# Fitting a minibinder to a CBS-domain protein from Reinekea

The binder covers a largely helical surface of a CBS-domain-containing protein from Reinekea, where hydrophobic side chains lie beside charged ones and a short loop. It is an 80-residue minibinder that starts with its second and third helices against this surface.

Target sequence: MTVSTIMTRKVQTLTPENSFETVREIFRKVSFHHLVVVNDHNELKGILSDRDMMAQIALWLDRNNGESFTDFLPRLTVGDVMTRDVITVDAETPIDTASVLLLENRISSLPVIDVDQKVIGIVTWKDLLKYYVYE

Starting binder: SISEEAFLEFLKDLIRRLSRKYGLSEIEEEAWFVYVEFAGITPESFEDFLMFLADYAGMSREDVRENLREHAEFVREHSQ

This is the structural model for those sequences.
């Protein structure tokens, strides 16, 4: 069994230029996510995680100068915050290999890319859990 | 249905209790308050939120189970 059988194919993406107002709107529409960051050609540029988000909120609170977080959001871009060193897999990666990558690297999602670095899906710990529970 | 206000207060109470138990700083606790409002956590996304908080705080398996039960009870009591 490979990643292609369990991956989420309809991937919510961002660009590095998106503001955190856009990020907030997306987060409110969908469950907790690691949002994949791509350029205009759907090539992988990074990932934006809940942990990245908490780190940014903590930094804002530490520098707190009376500005609300809502007023701060338009000045913060995805590119400023995203994780650039992204561990990825391809569609033919075995599910057990993807599971080991998530566990060993303490991450909760893996973007799935093709040979041209285009994003074709994402595998999350929830996708793996469903596979192992319902297998 | 559960009001957004009631559920937000449930989340804040949970964050306060766990912050005291696991020794989160006042800044960390406030960051979690900001996070749940920013992300718009719902009863449907609660489990994902709890798993993230559990990983962050190093919550015991027992506390994770207890908070899942409390959430289920809250939803039951506040549903129409």
């Amino acid at each position: 069994m490979t990643v292609s059988t369990i991956m989420t194919r309809k991937v919510q993406t961002l660009t590095p230029e998106n503001s955190f107002e856009t990020v907030r709107e997306i987060f409110r529409k969908v469950s907790f996510h690691h949002l994949v960051v791509v350029n205009d050609h759907n090539e992988l540029k990074g990932i934006l995680s809940d942990r990245d988000m908490m780190a940014q909120i903590a930094l804002w609170l530490d520098r707190n100068n009376g500005e609300s977080f809502t007023d701060f959001l338009p000045r913060l871009t995805v590119g400023d915050v995203m994780t650039r060193d992204v561990i990825t897999v391809d569609a033919e990666t075995p599910i057990d290999t993807a599971s080991v990558l998530l566990l060993e690297n303490r991450i909760s999602s893996l973007p799935v890319i093709d040979v041209d670095q285009k994003v074709i899906g994402i595998v999350t710990w929830k996708d793996l859990l469903k596979y192992y529970v319902y297998e | 249905s559960i009001s957004e206000e009631a559920f937000l207060e449930f989340l804040k109470d949970l964050i306060r209790r766990l912050s005291r138990k696991y020794g989160l700083s006042e800044i960390e606790e406030e960051a979690w308050f900001v996070y749940v409002e920013f992300a718009g956590i719902t009863p449907e996304s609660f489990e994902d939120f709890l798993m993230f908080l559990a990983d962050y705080a190093g919550m015991s398996r027992e506390d994770v189970r207890e908070n899942l039960r409390e959430h289920a009870e809250f939803v039951r009591e506040h549903s129409q």

All structures and outcomes here come from computational prediction, not measurement. Each variant is compared with the incumbent, the best design so far, and its substitutions are kept only if it comes out ahead. Substitutions always refer to the binder.

## Variant 1

Problem: What does E30R+A39T do in helix 2?

Solution: Predicted binding is reduced. R30 only grazes target L61, against which E30 packs. T39 reaches target H33 and binder V34 gains target W60, apparently without compensating.

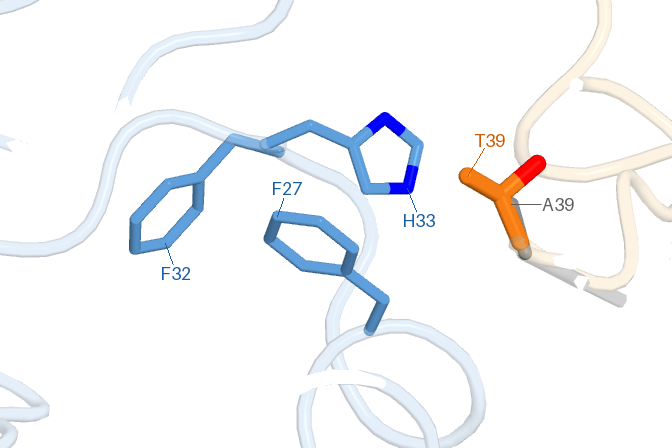
A39T near target F27, F32 and H33, with the old side chain gray, the new one orange and target residues blue. The close-ups each come from a single predicted structure, whose polar contacts are dashed; only those that persist from model to model count as bonds in the text.

## Variant 2

Problem: How does A31W+Y35T fare?

Solution: It underperforms badly in silico, with no reliable binding pose. Threonine probably cannot replace Y35, which hydrogen-bonds to target D50 and packs on M53, M54 and I57. Tryptophan may also crowd the space around A31.

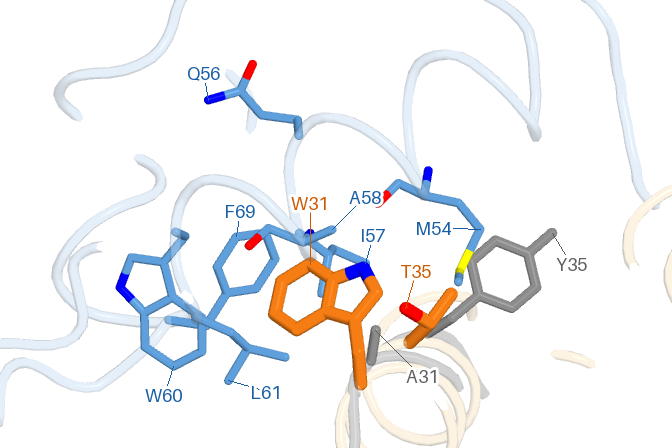
A31W+Y35T overlaid on the earlier pose, near target M54, I57 and L61.

## Variant 3

Problem: What follows from F52K+D55Q in helix 3?

Solution: Predicted affinity decreases sharply. K52 loses the ring's packing on target R51 and M54, while neutral Q55 gives up salt bridges to target R51 and R106. Binder D48 also loses its bridge to target K126.

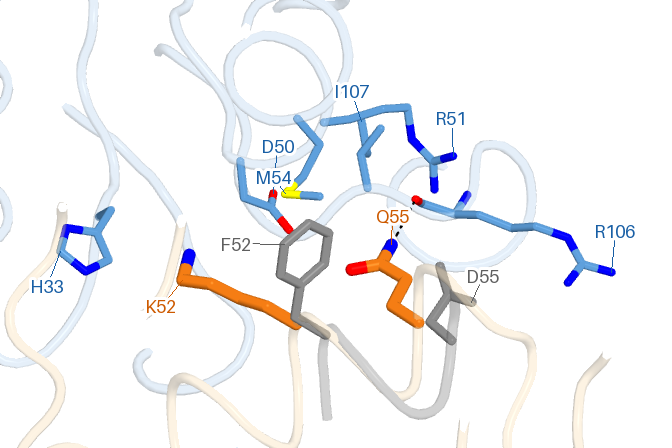
F52K+D55Q near target R51, M54 and R106.

## Variant 4

Problem: What is the effect of E37D+A39R?

Solution: Predicted binding is improved, making this the incumbent. D37 keeps the backbone hydrogen bond to target R28. Where A39 makes little contact, R39 forms a salt bridge with target D50 and hydrogen-bonds to the target backbone at F27, V30 and F32. Arginine's reach and multiple donors probably explain the gain, though it is not tested alone.

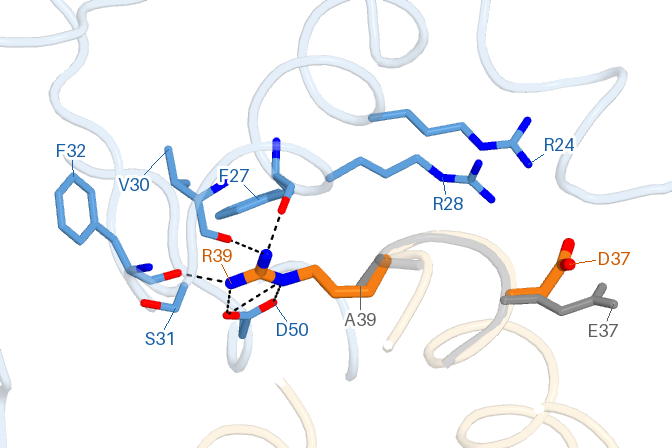
E37D+A39R near target F27, R28, V30, F32 and D50.

## Variant 5

Problem: How does helix 3 respond to D48I+F52R?

Solution: The variant is expected to be a much weaker binder. I48 adds contact with target S31, and R52 bonds to target H33 and D50. However, position 52 leaves target R51 and M54, and binder D55 loses its R51 salt bridge, which may outweigh those additions.

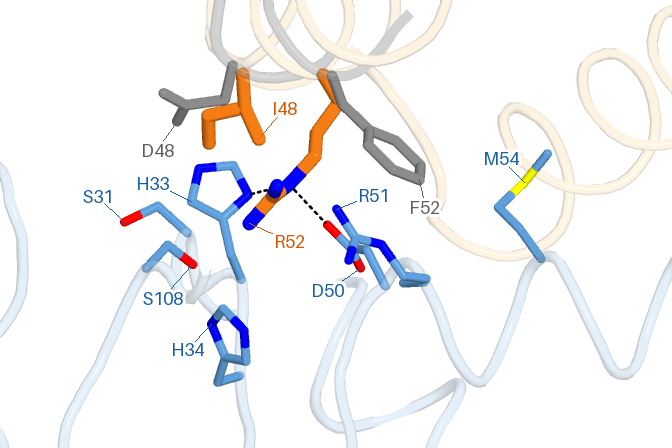
D48I+F52R near target S31, H33, D50 and M54.

## Variant 6

Problem: What happens with two amides, E30Q+Y35N?

Solution: Predicted affinity decreases. Q30 mostly slips off target L61. N35 packs on target M54 and I57 but seems too short to keep tyrosine's hydrogen bond to target D50.

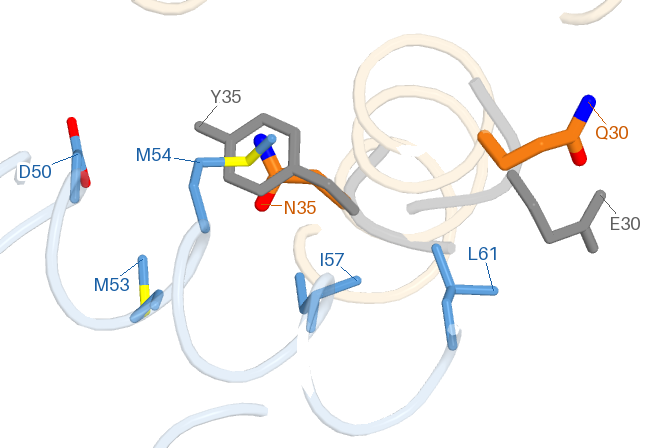
E30Q+Y35N near target D50, M54, I57 and L61.

## Variant 7

Problem: What comes of the conservative pair V34I+D55E?

Solution: Predicted binding is essentially unchanged, so the incumbent stays. I34 adds target W60 and L61 to valine's partners, I57 and F69, while E55 loses the salt bridges to target R51 and R106. The effects may cancel.

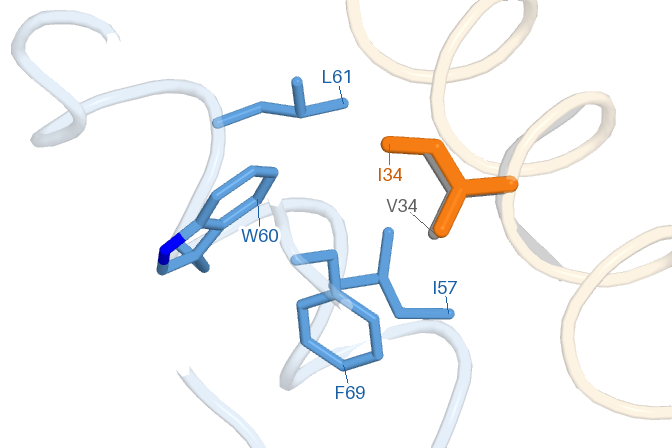
V34I near target I57, W60, L61 and F69.

## Variant 8

Problem: How does D37N+F52I compare?

Solution: It falls far behind in silico. N37 retains the backbone bond to target R28, but I52 packs only on target D50, losing R51 and M54. A branched side chain seems a poor replacement for the flat ring.

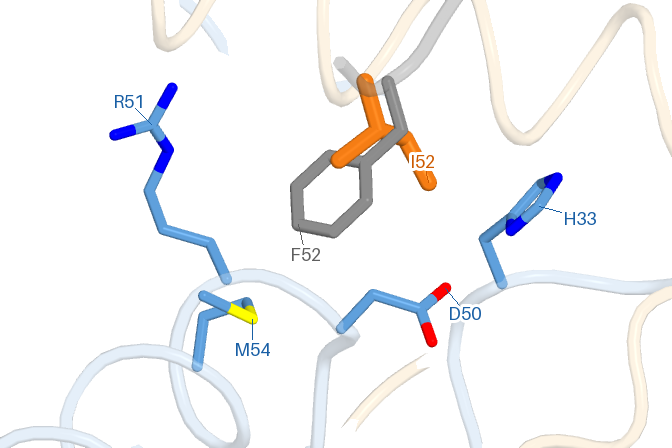
F52I near target D50, R51 and M54.

## Variant 9

Problem: Where does Y35N+R39N lead?

Solution: Predicted binding is greatly reduced, and no dependable pose emerges. Both original side chains bond to target D50. Y35N is less damaging in variant 6, which keeps R39, suggesting that arginine helps anchor the helix.

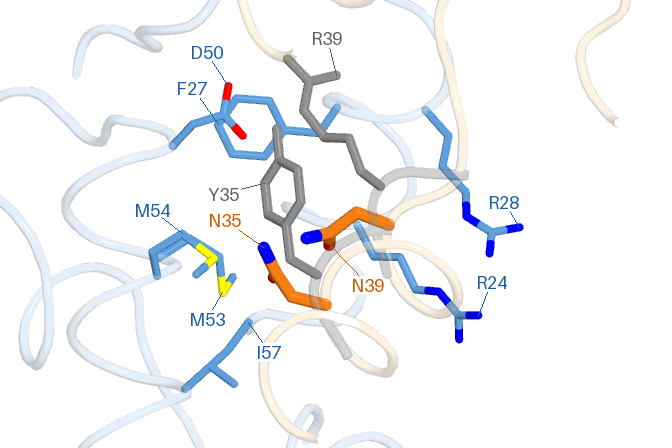
Y35N+R39N overlaid on the earlier pose, near target F27, D50 and M54.

## Variant 10

Problem: What does F38Y+D55K change?

Solution: Predicted affinity drops steeply. F38 fills a pocket lined by target F20, V23, R24, F27, M53, F69 and L73. Y38 gains backbone hydrogen bonds there but loses packing on F20, V23 and F27. K55 puts a positive charge beside target R51, where repulsion is likely.

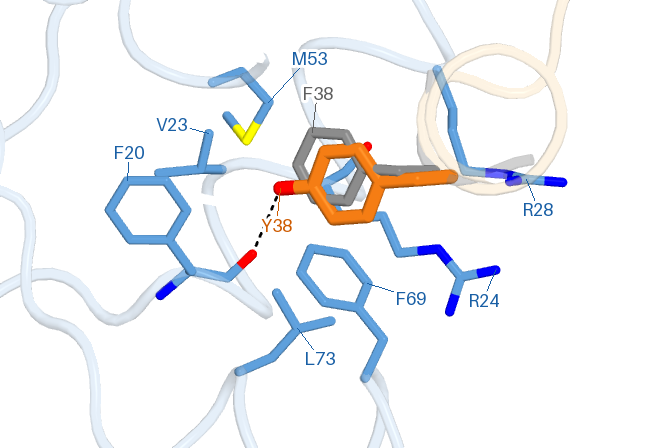
F38Y near target F20, V23, R24, M53 and F69.

## Variant 11

Problem: What is the result of W32M+D48T?

Solution: It performs about equally in silico and is not kept. M32 packs on target M54 as tryptophan does, and T48 trades target H33 for S31. Binder A31 and Y56 gain contact with M54, while F52 loses target R51.

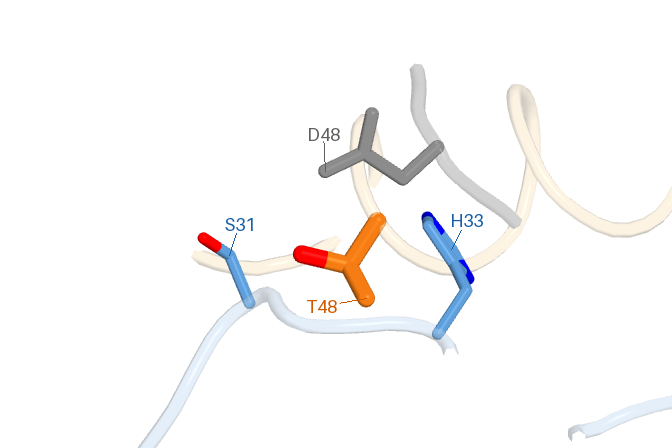
D48T near target S31 and H33.

## Variant 12

Problem: How does I27A+A31N affect helix 2?

Solution: A weaker binder is expected. A27 loses isoleucine's packing on target A58 and D62. N31 still touches target I57 and A58, but its polar amide may suit these nonpolar neighbors poorly.

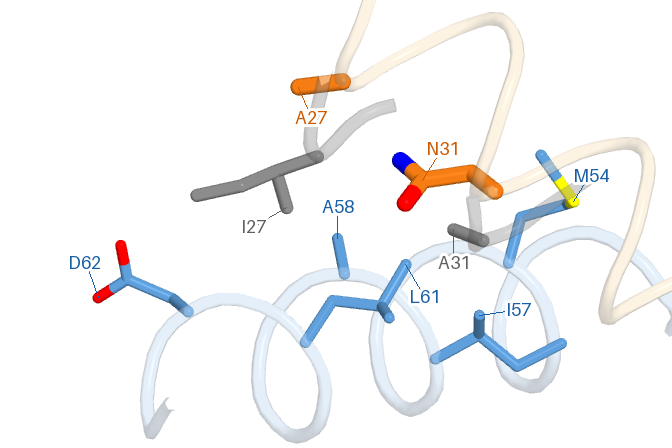
I27A+A31N near target I57, A58 and D62.

## Variant 13

Problem: What do the added hydroxyls of F38Y+F52Y do?

Solution: Predicted binding is much reduced. Y52 keeps phenylalanine's packing partners and adds a hydrogen bond to the backbone of target D50. Y38 again loses packing on target F20, V23 and F27, so a hydroxyl in this hydrophobic pocket is the likelier cause.

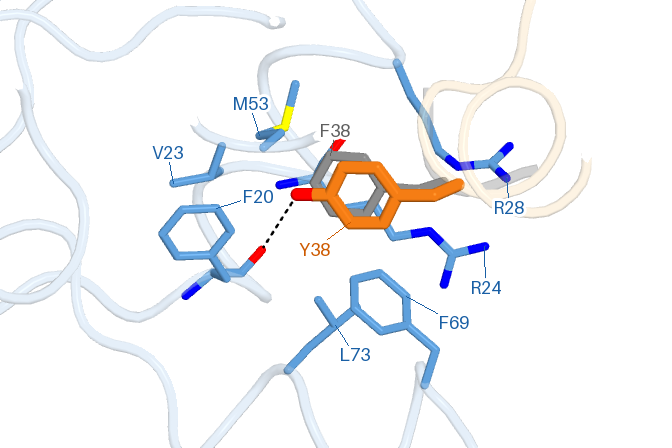
F38Y near target F20, V23, R24 and L73.

## Variant 14

Problem: How does E30Y+D48E perform?

Solution: It underperforms by a wide margin in silico. Y30 still packs on target L61, and E48 on target H33, so the contacts do not explain the drop.

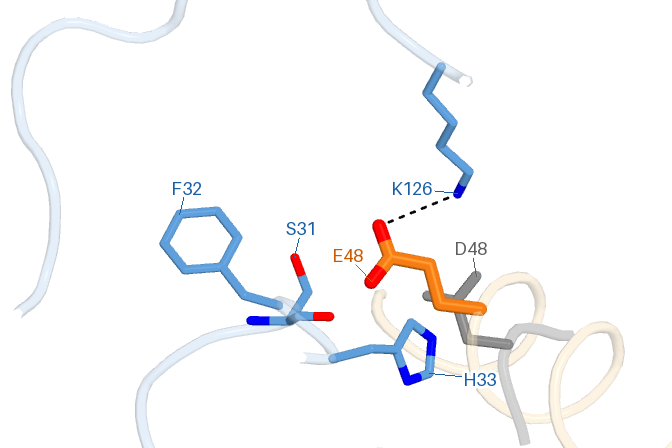
D48E near target S31, H33 and K126.

## Variant 15

Problem: What does F52I+D55Y do to helix 3?

Solution: Predicted affinity decreases greatly. I52 touches target H33 and D50 but again misses R51 and M54. Uncharged Y55 cannot form aspartate's salt bridges and merely brushes target R51 and R106.

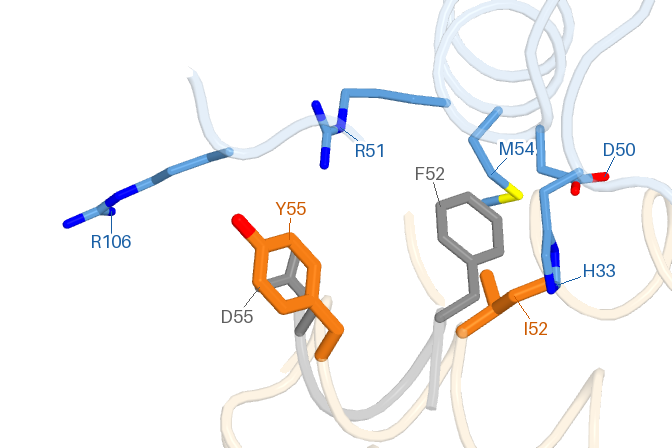
F52I+D55Y near target R51, M54 and R106.

## Variant 16

Problem: What happens with A31I+Y35K?

Solution: The variant is expected to be far weaker and has no credible pose. Lysine could in principle pair with target D50, but lacks the ring that packs on target M54. Isoleucine also adds bulk where A31 meets target I57 and A58.

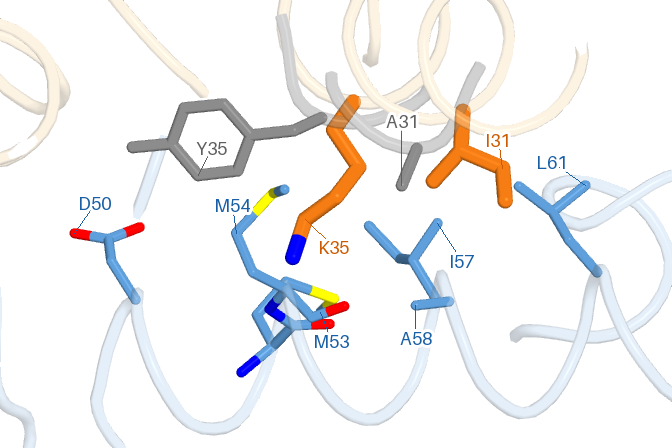
A31I+Y35K overlaid on the earlier pose, near target D50, M54, I57 and A58.

## Variant 17

Problem: What is the effect of L8M+W32F?

Solution: It outperforms the incumbent in silico and replaces it. Position 8, in helix 1, makes no lasting target contact with either residue. F32 still packs on target M54, now joined by binder A31 and Y56, and binder D55 gains a backbone hydrogen bond to target R51. The smaller ring may allow a closer fit, but variant 11 gains these same contacts without benefit, so the cause is uncertain.

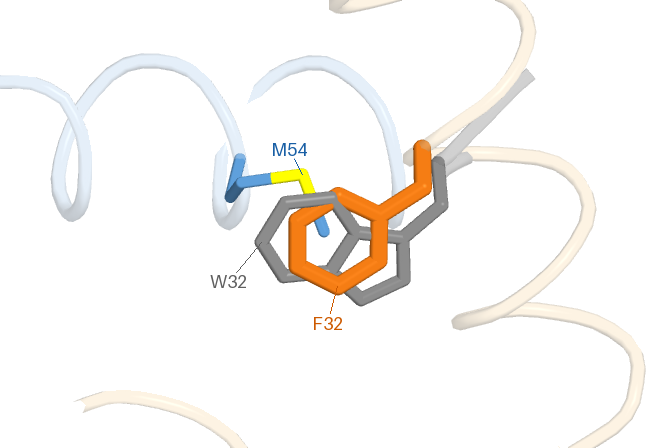
W32F beside target M54.

## Variant 18

Problem: Does moving bulk along helix 2 with A31I+V34A matter?

Solution: Predicted binding is sharply reduced. I31 adds target L61, but A34 loses target F69. Binder I27 also leaves target A58, and D55 loses its backbone bond to target R51, suggesting a shifted fit.

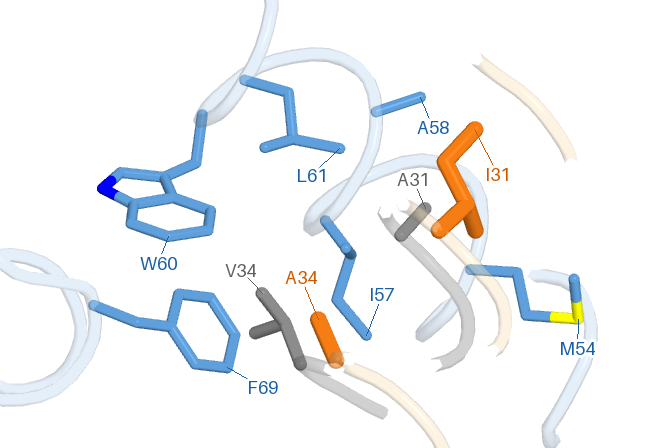
A31I+V34A near target I57, A58, L61 and F69.

## Variant 19

Problem: How does A31I+D48L fare?

Solution: Predicted affinity is far lower. I31 keeps alanine's partners, and L48 adds target S31. The losses at binder I27 and D55 recur, and F38 loses target F20. A31I is common to both variants, so its bulk may be displacing the helix.

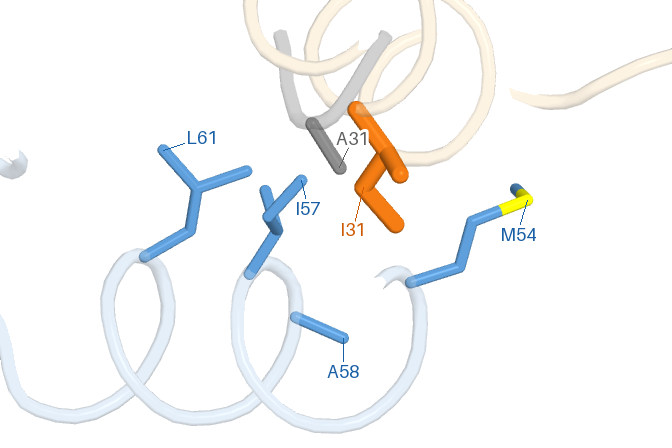
A31I near target M54, I57, A58 and L61.

## What this target wants

The best design overall is variant 17, carrying L8M+W32F+E37D+A39R. It has a confidently modelled interface and is predicted to bind far better than the start.

Final binder: SISEEAFMEFLKDLIRRLSRKYGLSEIEEEAFFVYVDFRGITPESFEDFLMFLADYAGMSREDVRENLREHAEFVREHSQ

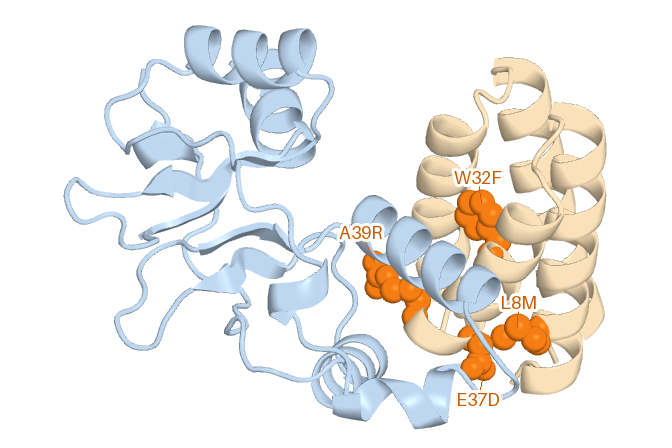
The final complex, with the target pale blue, the binder pale orange and side chains that differ from the start as orange spheres.

Because substitutions come in pairs, preferences at single positions are inferences. On helix 2, the predictions favor phenylalanine at 38 for the hydrophobic pocket, and Y35 and R39 to bond with target D50. Along the target's M54-to-L61 stretch, they favor I27, E30, a small A31, F32, and valine or perhaps isoleucine at 34. Binder D37 pairs with target R24.

On helix 3, they favor F52 lying against target D50, R51 and M54, and an acidic residue at 55 near target R51. Aspartate suits position 48 beside target H33, and threonine appears tolerated.

They disfavor a hydroxyl at 38, bulk at 31, loss of the ring at 35 or 52, and a positive charge at 55. Extra hydrogen bonds do not appear to repay lost hydrophobic packing on this surface.